# Substitutions in an antibody Fv against a glutathione S-transferase domain protein

Target, a glutathione S-transferase domain protein: MAEPIFHCSLLTDWQAAQAAGEYTISTRGRTLAQEGFIHASYAGQVDGVRRRFYADVTEPMVLLRIDPDRLGVPVVPESPPGVDELFPHIYGPVPVTAVVAVTELDPM

Starting Fv, numbered sequentially along each chain: VH: EVTLKESGPALVKPTQTLTLTCTFSGFSLKTRRIAAGWIRQPPGKALEWLANIMVFDDKNYNPSLKNRLTISKDTSKNQVVLTMTNMDPVDTATYYCARIYEGIFDVWGQGTMVTVSS VL: DIQMTQSPSSLSASVGDRVTITCLASEDIDGRLAWYQQKPGKAPKLLIYAADIRLSGVPSRFSGSGSGTDYTLTISSLQPEDFATYYCQQAYSDHTTFGGGTKVEIK

All structures and binding effects described here are computed predictions, not measurements.

Mutant 1. Heavy phenylalanine 56, which rests on target Leu32 and Gly36, goes to aspartate. The predicted grip on the target loosens, and the starting Fv remains the parent. The mutant has no reliable pose, but a small, charged carboxylate is probably a poor replacement for a ring covering a nonpolar patch.

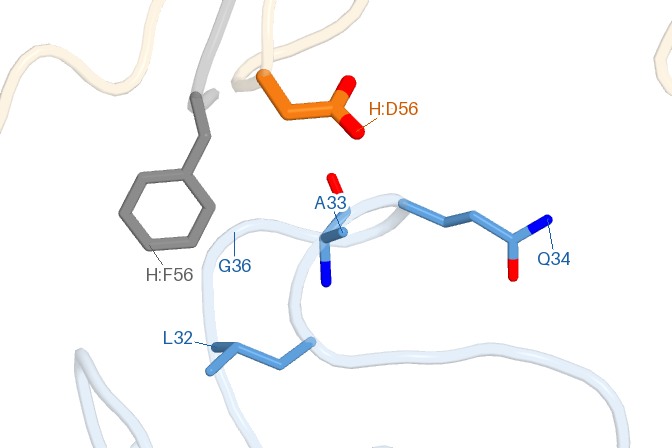
Heavy phenylalanine 56 (old side chain, gray) to aspartate (new, orange), with target Leu32, Ala33, Gln34 and Gly36 in blue. Only one of the repeated predictions is pictured each time, with dashes for its possible hydrogen bonds; only those that persist from model to model count as bonds in the text.

Mutant 2. Light arginine 54, which only grazes target Gly82, goes to leucine. This makes the Fv a better predicted binder, and it becomes the parent. The leucine also just grazes Gly82, while elsewhere heavy Val55 gains contact with target Tyr91. Nothing local explains the improvement, so the effect may be indirect.

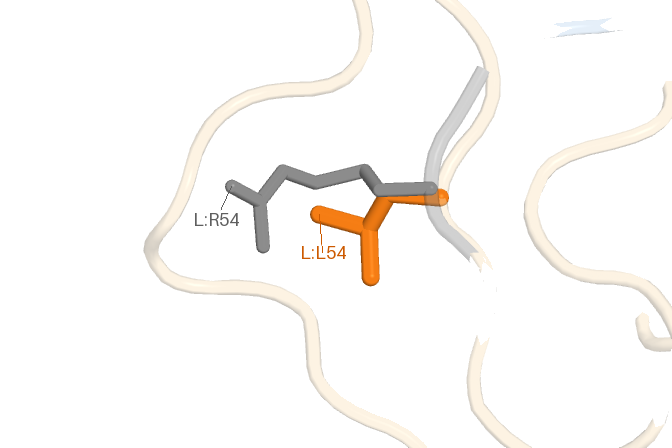
Light arginine 54 to leucine, with no target residue near enough to draw.

Mutant 3. Heavy arginine 32 goes to threonine and heavy glycine 103 to arginine; neither old residue has a steady target contact. According to the prediction, this mutant binds far better, and both substitutions are carried forward. Heavy Thr32 stays off the target, but heavy Arg103 lies against target Arg30 and Gln34. Arginines can stack despite their like charge, so the added packing may outweigh the repulsion, although the gain belongs to the two substitutions together.

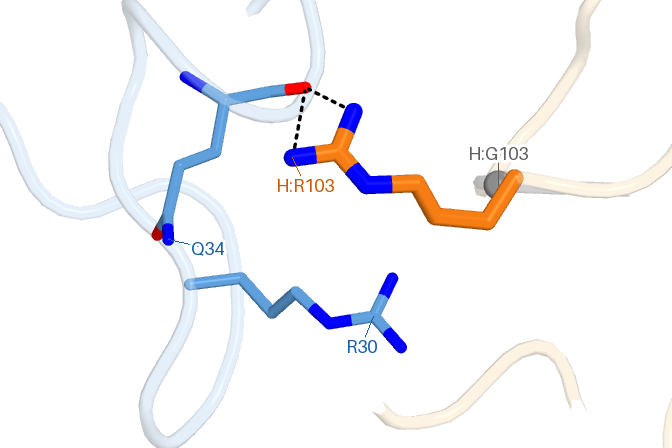
Heavy glycine 103 to arginine, with target Arg30 and Gln34.

Mutant 4. Heavy glutamate 102 goes to arginine. The glutamate sits against target His39 and hydrogen-bonds to it, close to target Glu35. The predicted effect is much weaker binding, so the parent stays. No dependable pose emerges. Glu35 might seem to invite a positive charge, but arginine presumably gives up the histidine bond and adds another cation near target Arg30.

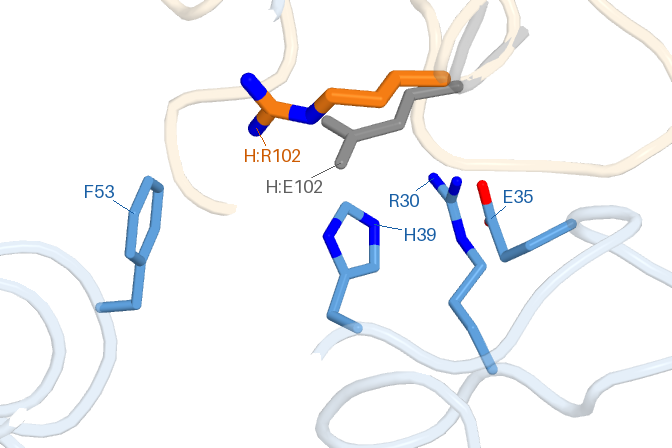
Heavy glutamate 102 to arginine, laid onto the parent's pose, with target Arg30, Glu35, His39 and Phe53.

Mutant 5. Heavy isoleucine 104 goes to valine, heavy aspartate 106 to tyrosine and light isoleucine 53 to phenylalanine. The first has no steady contact, the second touches target Pro81 and the third target Arg52. With all three introduced, the modelled complex is much weaker, and none is kept. The pose is too uncertain to show which substitution is responsible.

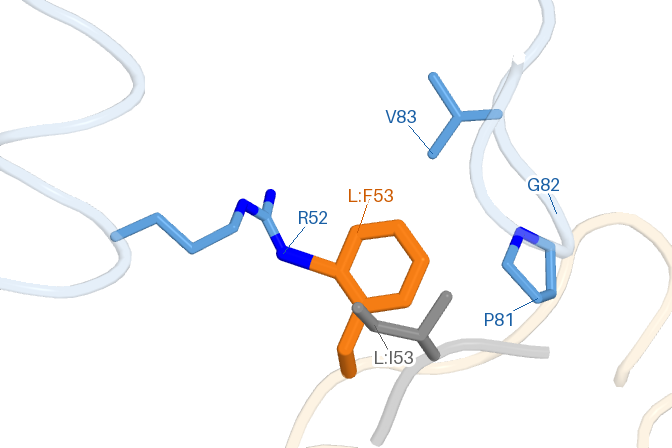
Light isoleucine 53 to phenylalanine, with target Arg52, Pro81, Gly82 and Val83.

Mutant 6. Heavy glutamate 102 goes to aspartate, heavy arginine 103 to glycine and light isoleucine 53 to phenylalanine. On the target, the glutamate holds His39, the arginine meets Arg30 and Gln34, and the isoleucine meets Arg52. The complex is predicted to form less readily, and the parent stands. Heavy Asp102 keeps the histidine bond, but heavy Gly103 merely brushes target Glu35, and light Phe53 moves to target Val83. The lost packing probably outweighs gains elsewhere, which include a hydrogen bond from light Arg32 to target Thr27.

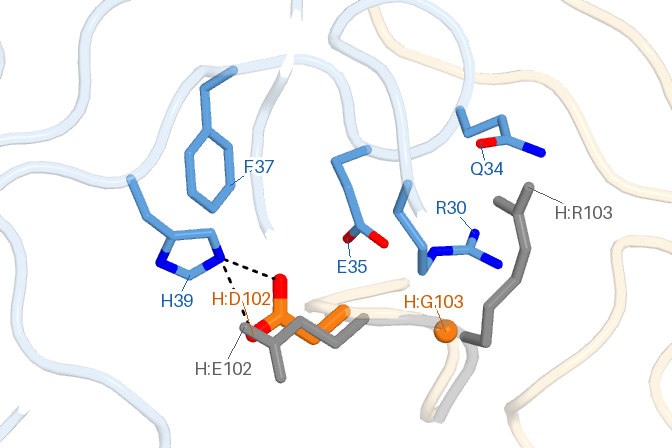
Heavy glutamate 102 to aspartate and arginine 103 to glycine, with target Arg30, Gln34, Glu35 and His39.

Mutant 7. Light isoleucine 53, packed against target Arg52, goes to phenylalanine alone. The computed grip loosens greatly, and the mutant is dropped. It cannot be placed with confidence, but this substitution is evidently harmful by itself. A rigid ring may fit poorly where the compact, branched isoleucine sits.

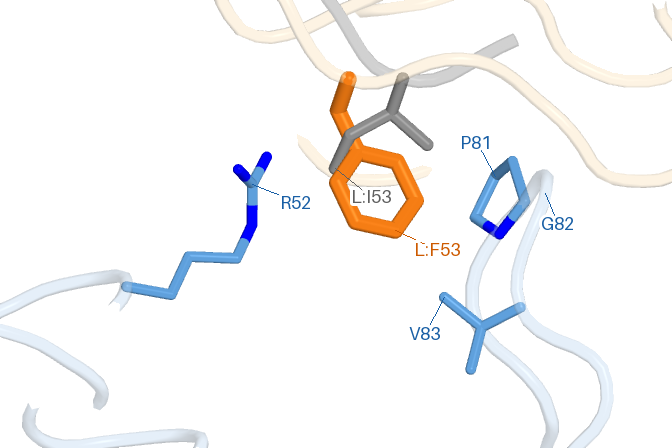
Light isoleucine 53 to phenylalanine, beside target Arg52, Pro81, Gly82 and Val83.

Mutant 8. Heavy arginine 103, on target Arg30 and Gln34, goes to glycine, and light isoleucine 53, on target Arg52, to phenylalanine. The pair makes a far poorer predicted binder than the parent, which stays. The glycine hardly reaches the target. The ring touches target Arg52 and Val83, but the light Ala50 backbone loses its hydrogen bond to Arg52, and heavy Asp58 leaves target Ala33. Accommodating the ring may shift the Fv. Why mutant 6, which also has heavy Asp102, suffers less is unclear.

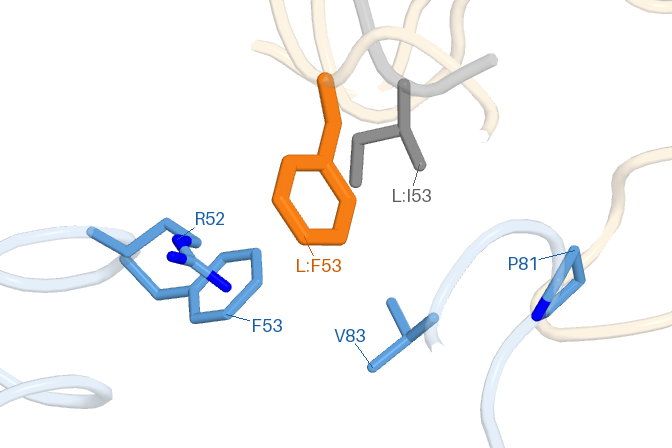
Light isoleucine 53 to phenylalanine, with target Arg52, Phe53, Pro81 and Val83.

Mutant 9. Light leucine 55, which leans on target Pro81, goes to threonine. According to the prediction, the mutant binds about as well as the parent, which is retained. Threonine only skims target Pro81 and Gly82, suggesting that the leucine's packing contributes little.

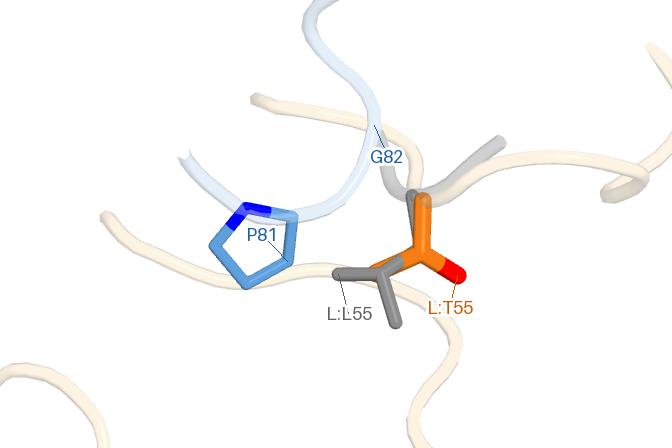
Light leucine 55 to threonine, with target Pro81 and Gly82.

Mutant 10. Heavy aspartate 106 goes to asparagine and light leucine 55 to histidine; both old residues touch target Pro81. Binding is expected to get much weaker, and the pair is discarded. There is no trustworthy pose. A polar ring may be awkward beside the proline, but the two effects cannot be separated.

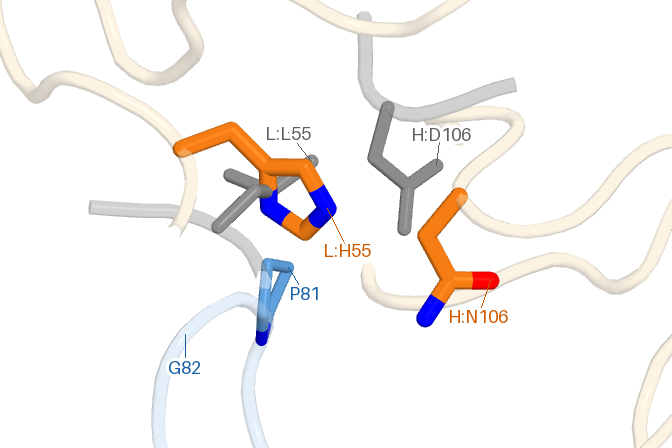
Light leucine 55 to histidine and heavy aspartate 106 to asparagine, with target Pro81 and Gly82.

Mutant 11. Heavy glutamate 102, bonded to target His39, goes to aspartate, and heavy arginine 103, against target Arg30 and Gln34, to glycine. With both introduced, the predicted complex is weaker, so the parent is unchanged. Aspartate keeps the hydrogen bond but no longer packs against the histidine, and glycine only grazes target Glu35. Heavy Tyr101, light Arg32 and light Leu55 gain contacts with target His89, Thr27 and Gly82 respectively, apparently too little to repay the lost packing.

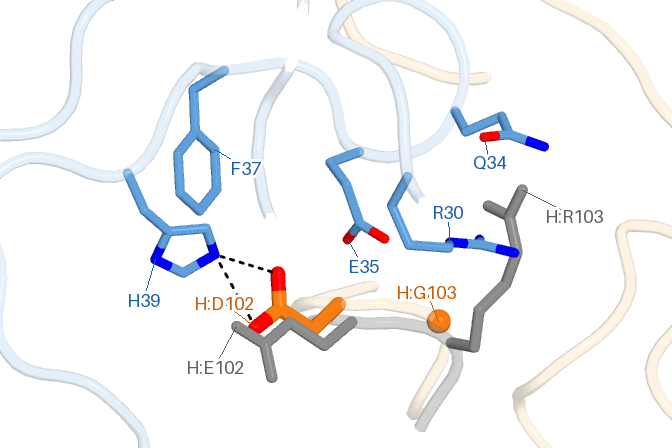
Heavy glutamate 102 to aspartate and arginine 103 to glycine, beside target Arg30, Gln34, Glu35 and His39.

Mutant 12. Heavy arginine 33 goes to tyrosine, heavy phenylalanine 56 to aspartate and light tyrosine 49 to asparagine. The arginine touches target Tyr91, the phenylalanine covers target Leu32, Gly36 and Tyr91, and the framework tyrosine lies on target Pro81, hydrogen-bonding to its backbone. The complex is predicted to form far less readily, and nothing is kept. No pose is convincing. Heavy Asp56 is already unfavorable in mutant 1, and disturbing two more contact sites plausibly compounds the loss.

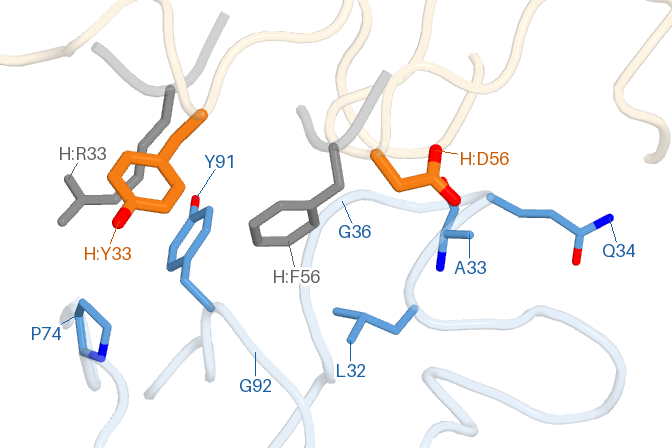
Heavy phenylalanine 56 to aspartate and arginine 33 to tyrosine, laid onto the parent's pose, with target Leu32, Gly36 and Tyr91.

Mutant 13. Heavy leucine 29 goes to phenylalanine, heavy lysine 30 to serine and heavy aspartate 106 to tyrosine. Only the aspartate has a steady contact, with target Pro81. The predicted grip tightens, and this becomes the parent. Heavy Phe29 and Ser30 remain off the target, heavy Tyr106 lies on Pro81, and light Ala50 loses its backbone bond to target Arg52. Aromatic rings pack well on proline, which may help, though the CDR-H1 changes could act indirectly. Mutant 5 also carries this tyrosine, but light Phe53 could account for that loss.

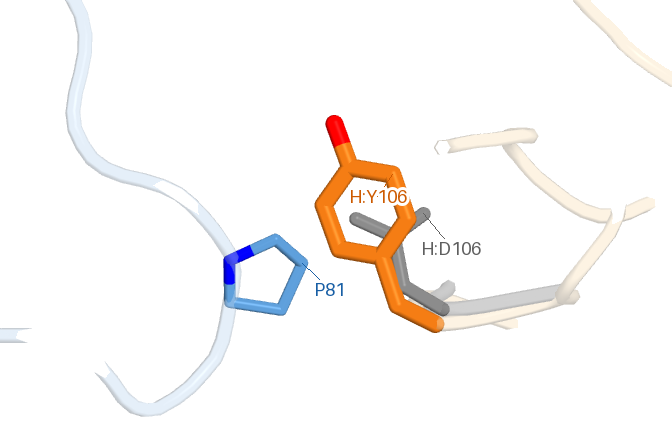
Heavy aspartate 106 to tyrosine, with target Pro81.

Mutant 14. Heavy phenylalanine 29, with no steady contact, goes to histidine, and heavy glutamate 102, bonded to target His39 near Glu35, to aspartate. Predicted binding gets neither appreciably stronger nor weaker, and the parent stays. Heavy His29 finds no steady partner, aspartate preserves the hydrogen bond, and the light Tyr92 backbone gains one to target Arg30. Either acid seems to serve, which points to heavy Gly103 as the main cost in mutant 11.

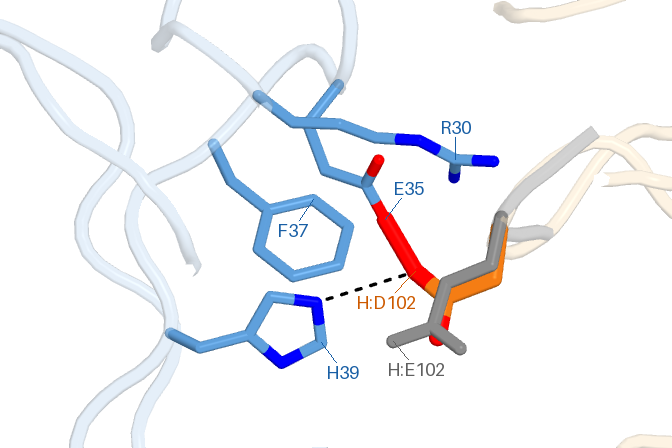
Heavy glutamate 102 to aspartate, with target Arg30, Glu35, Phe37 and His39.

Mutant 15. Heavy phenylalanine 56 goes to valine, heavy aspartate 58 to glutamate and light tyrosine 92 to leucine. On the target, the first covers Leu32, Gly36 and Tyr91, the second touches Ala33 and the third brushes Arg30. With these introduced, the computed complex is much weaker, and the parent is kept. The pose is unresolved. Losing the heavy Phe56 ring is a plausible cause, given mutant 1, but the other substitutions may contribute.

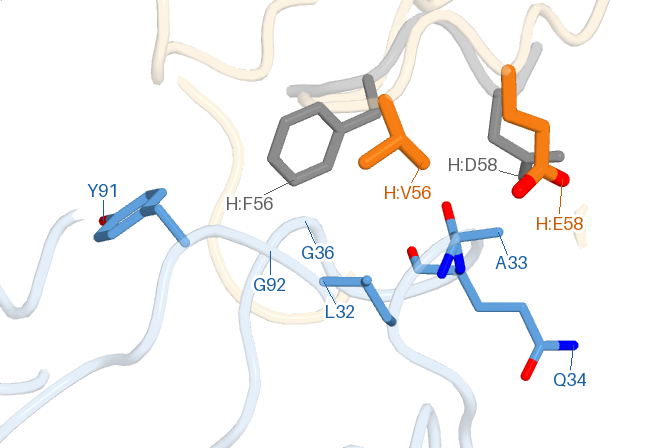
Heavy phenylalanine 56 to valine and aspartate 58 to glutamate, with target Leu32, Ala33, Gly36 and Tyr91.

Mutant 16. Heavy valine 55, on target Gly36 and Tyr91, goes to leucine; heavy arginine 103, on target Arg30, to aspartate; and light leucine 55, on target Pro81, to tryptophan. The complex is expected to form far less readily, and the mutant is set aside. Without a reliable pose the cause is open. The two larger side chains may crowd the interface, and aspartate, though complementary in charge to Arg30, may not replace the arginine's packing.

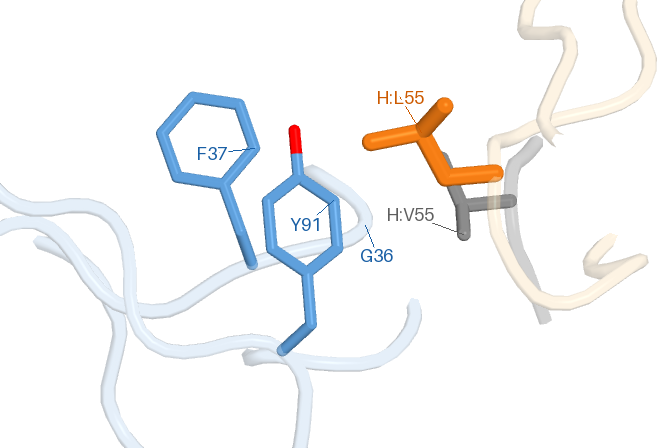
Heavy valine 55 to leucine, laid onto the parent's pose, with target Gly36, Phe37 and Tyr91.

The best design overall is mutant 13, which has a confidently modelled interface and is predicted to bind far better than the starting Fv. It carries light Leu54 and heavy Phe29, Ser30, Thr32, Arg103 and Tyr106.

Final Fv: VH: EVTLKESGPALVKPTQTLTLTCTFSGFSFSTTRIAAGWIRQPPGKALEWLANIMVFDDKNYNPSLKNRLTISKDTSKNQVVLTMTNMDPVDTATYYCARIYERIFYVWGQGTMVTVSS VL: DIQMTQSPSSLSASVGDRVTITCLASEDIDGRLAWYQQKPGKAPKLLIYAADILLSGVPSRFSGSGSGTDYTLTISSLQPEDFATYYCQQAYSDHTTFGGGTKVEIK

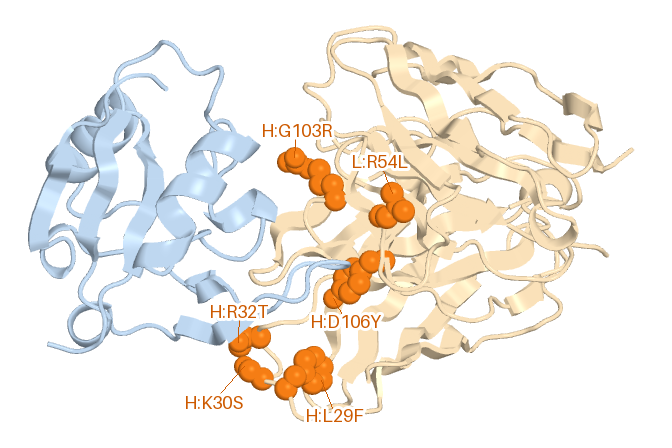
The whole final complex, with the target pale blue, the Fv pale orange and side chains that differ from the start as orange spheres.

For this target, the predictions favor a CDR-H3 with an acid at heavy 102 to hydrogen-bond to target His39, followed by an arginine at heavy 103 that packs against target Arg30 despite the like charge. They also favor an aromatic ring at heavy 56 over target Leu32, Gly36 and Tyr91, and a compact aliphatic residue at light 53 against target Arg52. Leucine is preferred to arginine at light 54, though it hardly touches the target.

In the best model, heavy Tyr101, heavy Tyr106 and light Tyr49 surround target Pro81, while light Asp30 and Asp52 form salt bridges with target Arg28 and Arg52; none of these positions is tested alone. Light 55 accepts leucine or threonine. The substitutions to avoid are aspartate at heavy 56, arginine at heavy 102, phenylalanine at light 53 and, probably, a return to glycine at heavy 103. Around CDR-H3, preserving packing and hydrogen bonds appears to be a better guide than matching the nearest charge.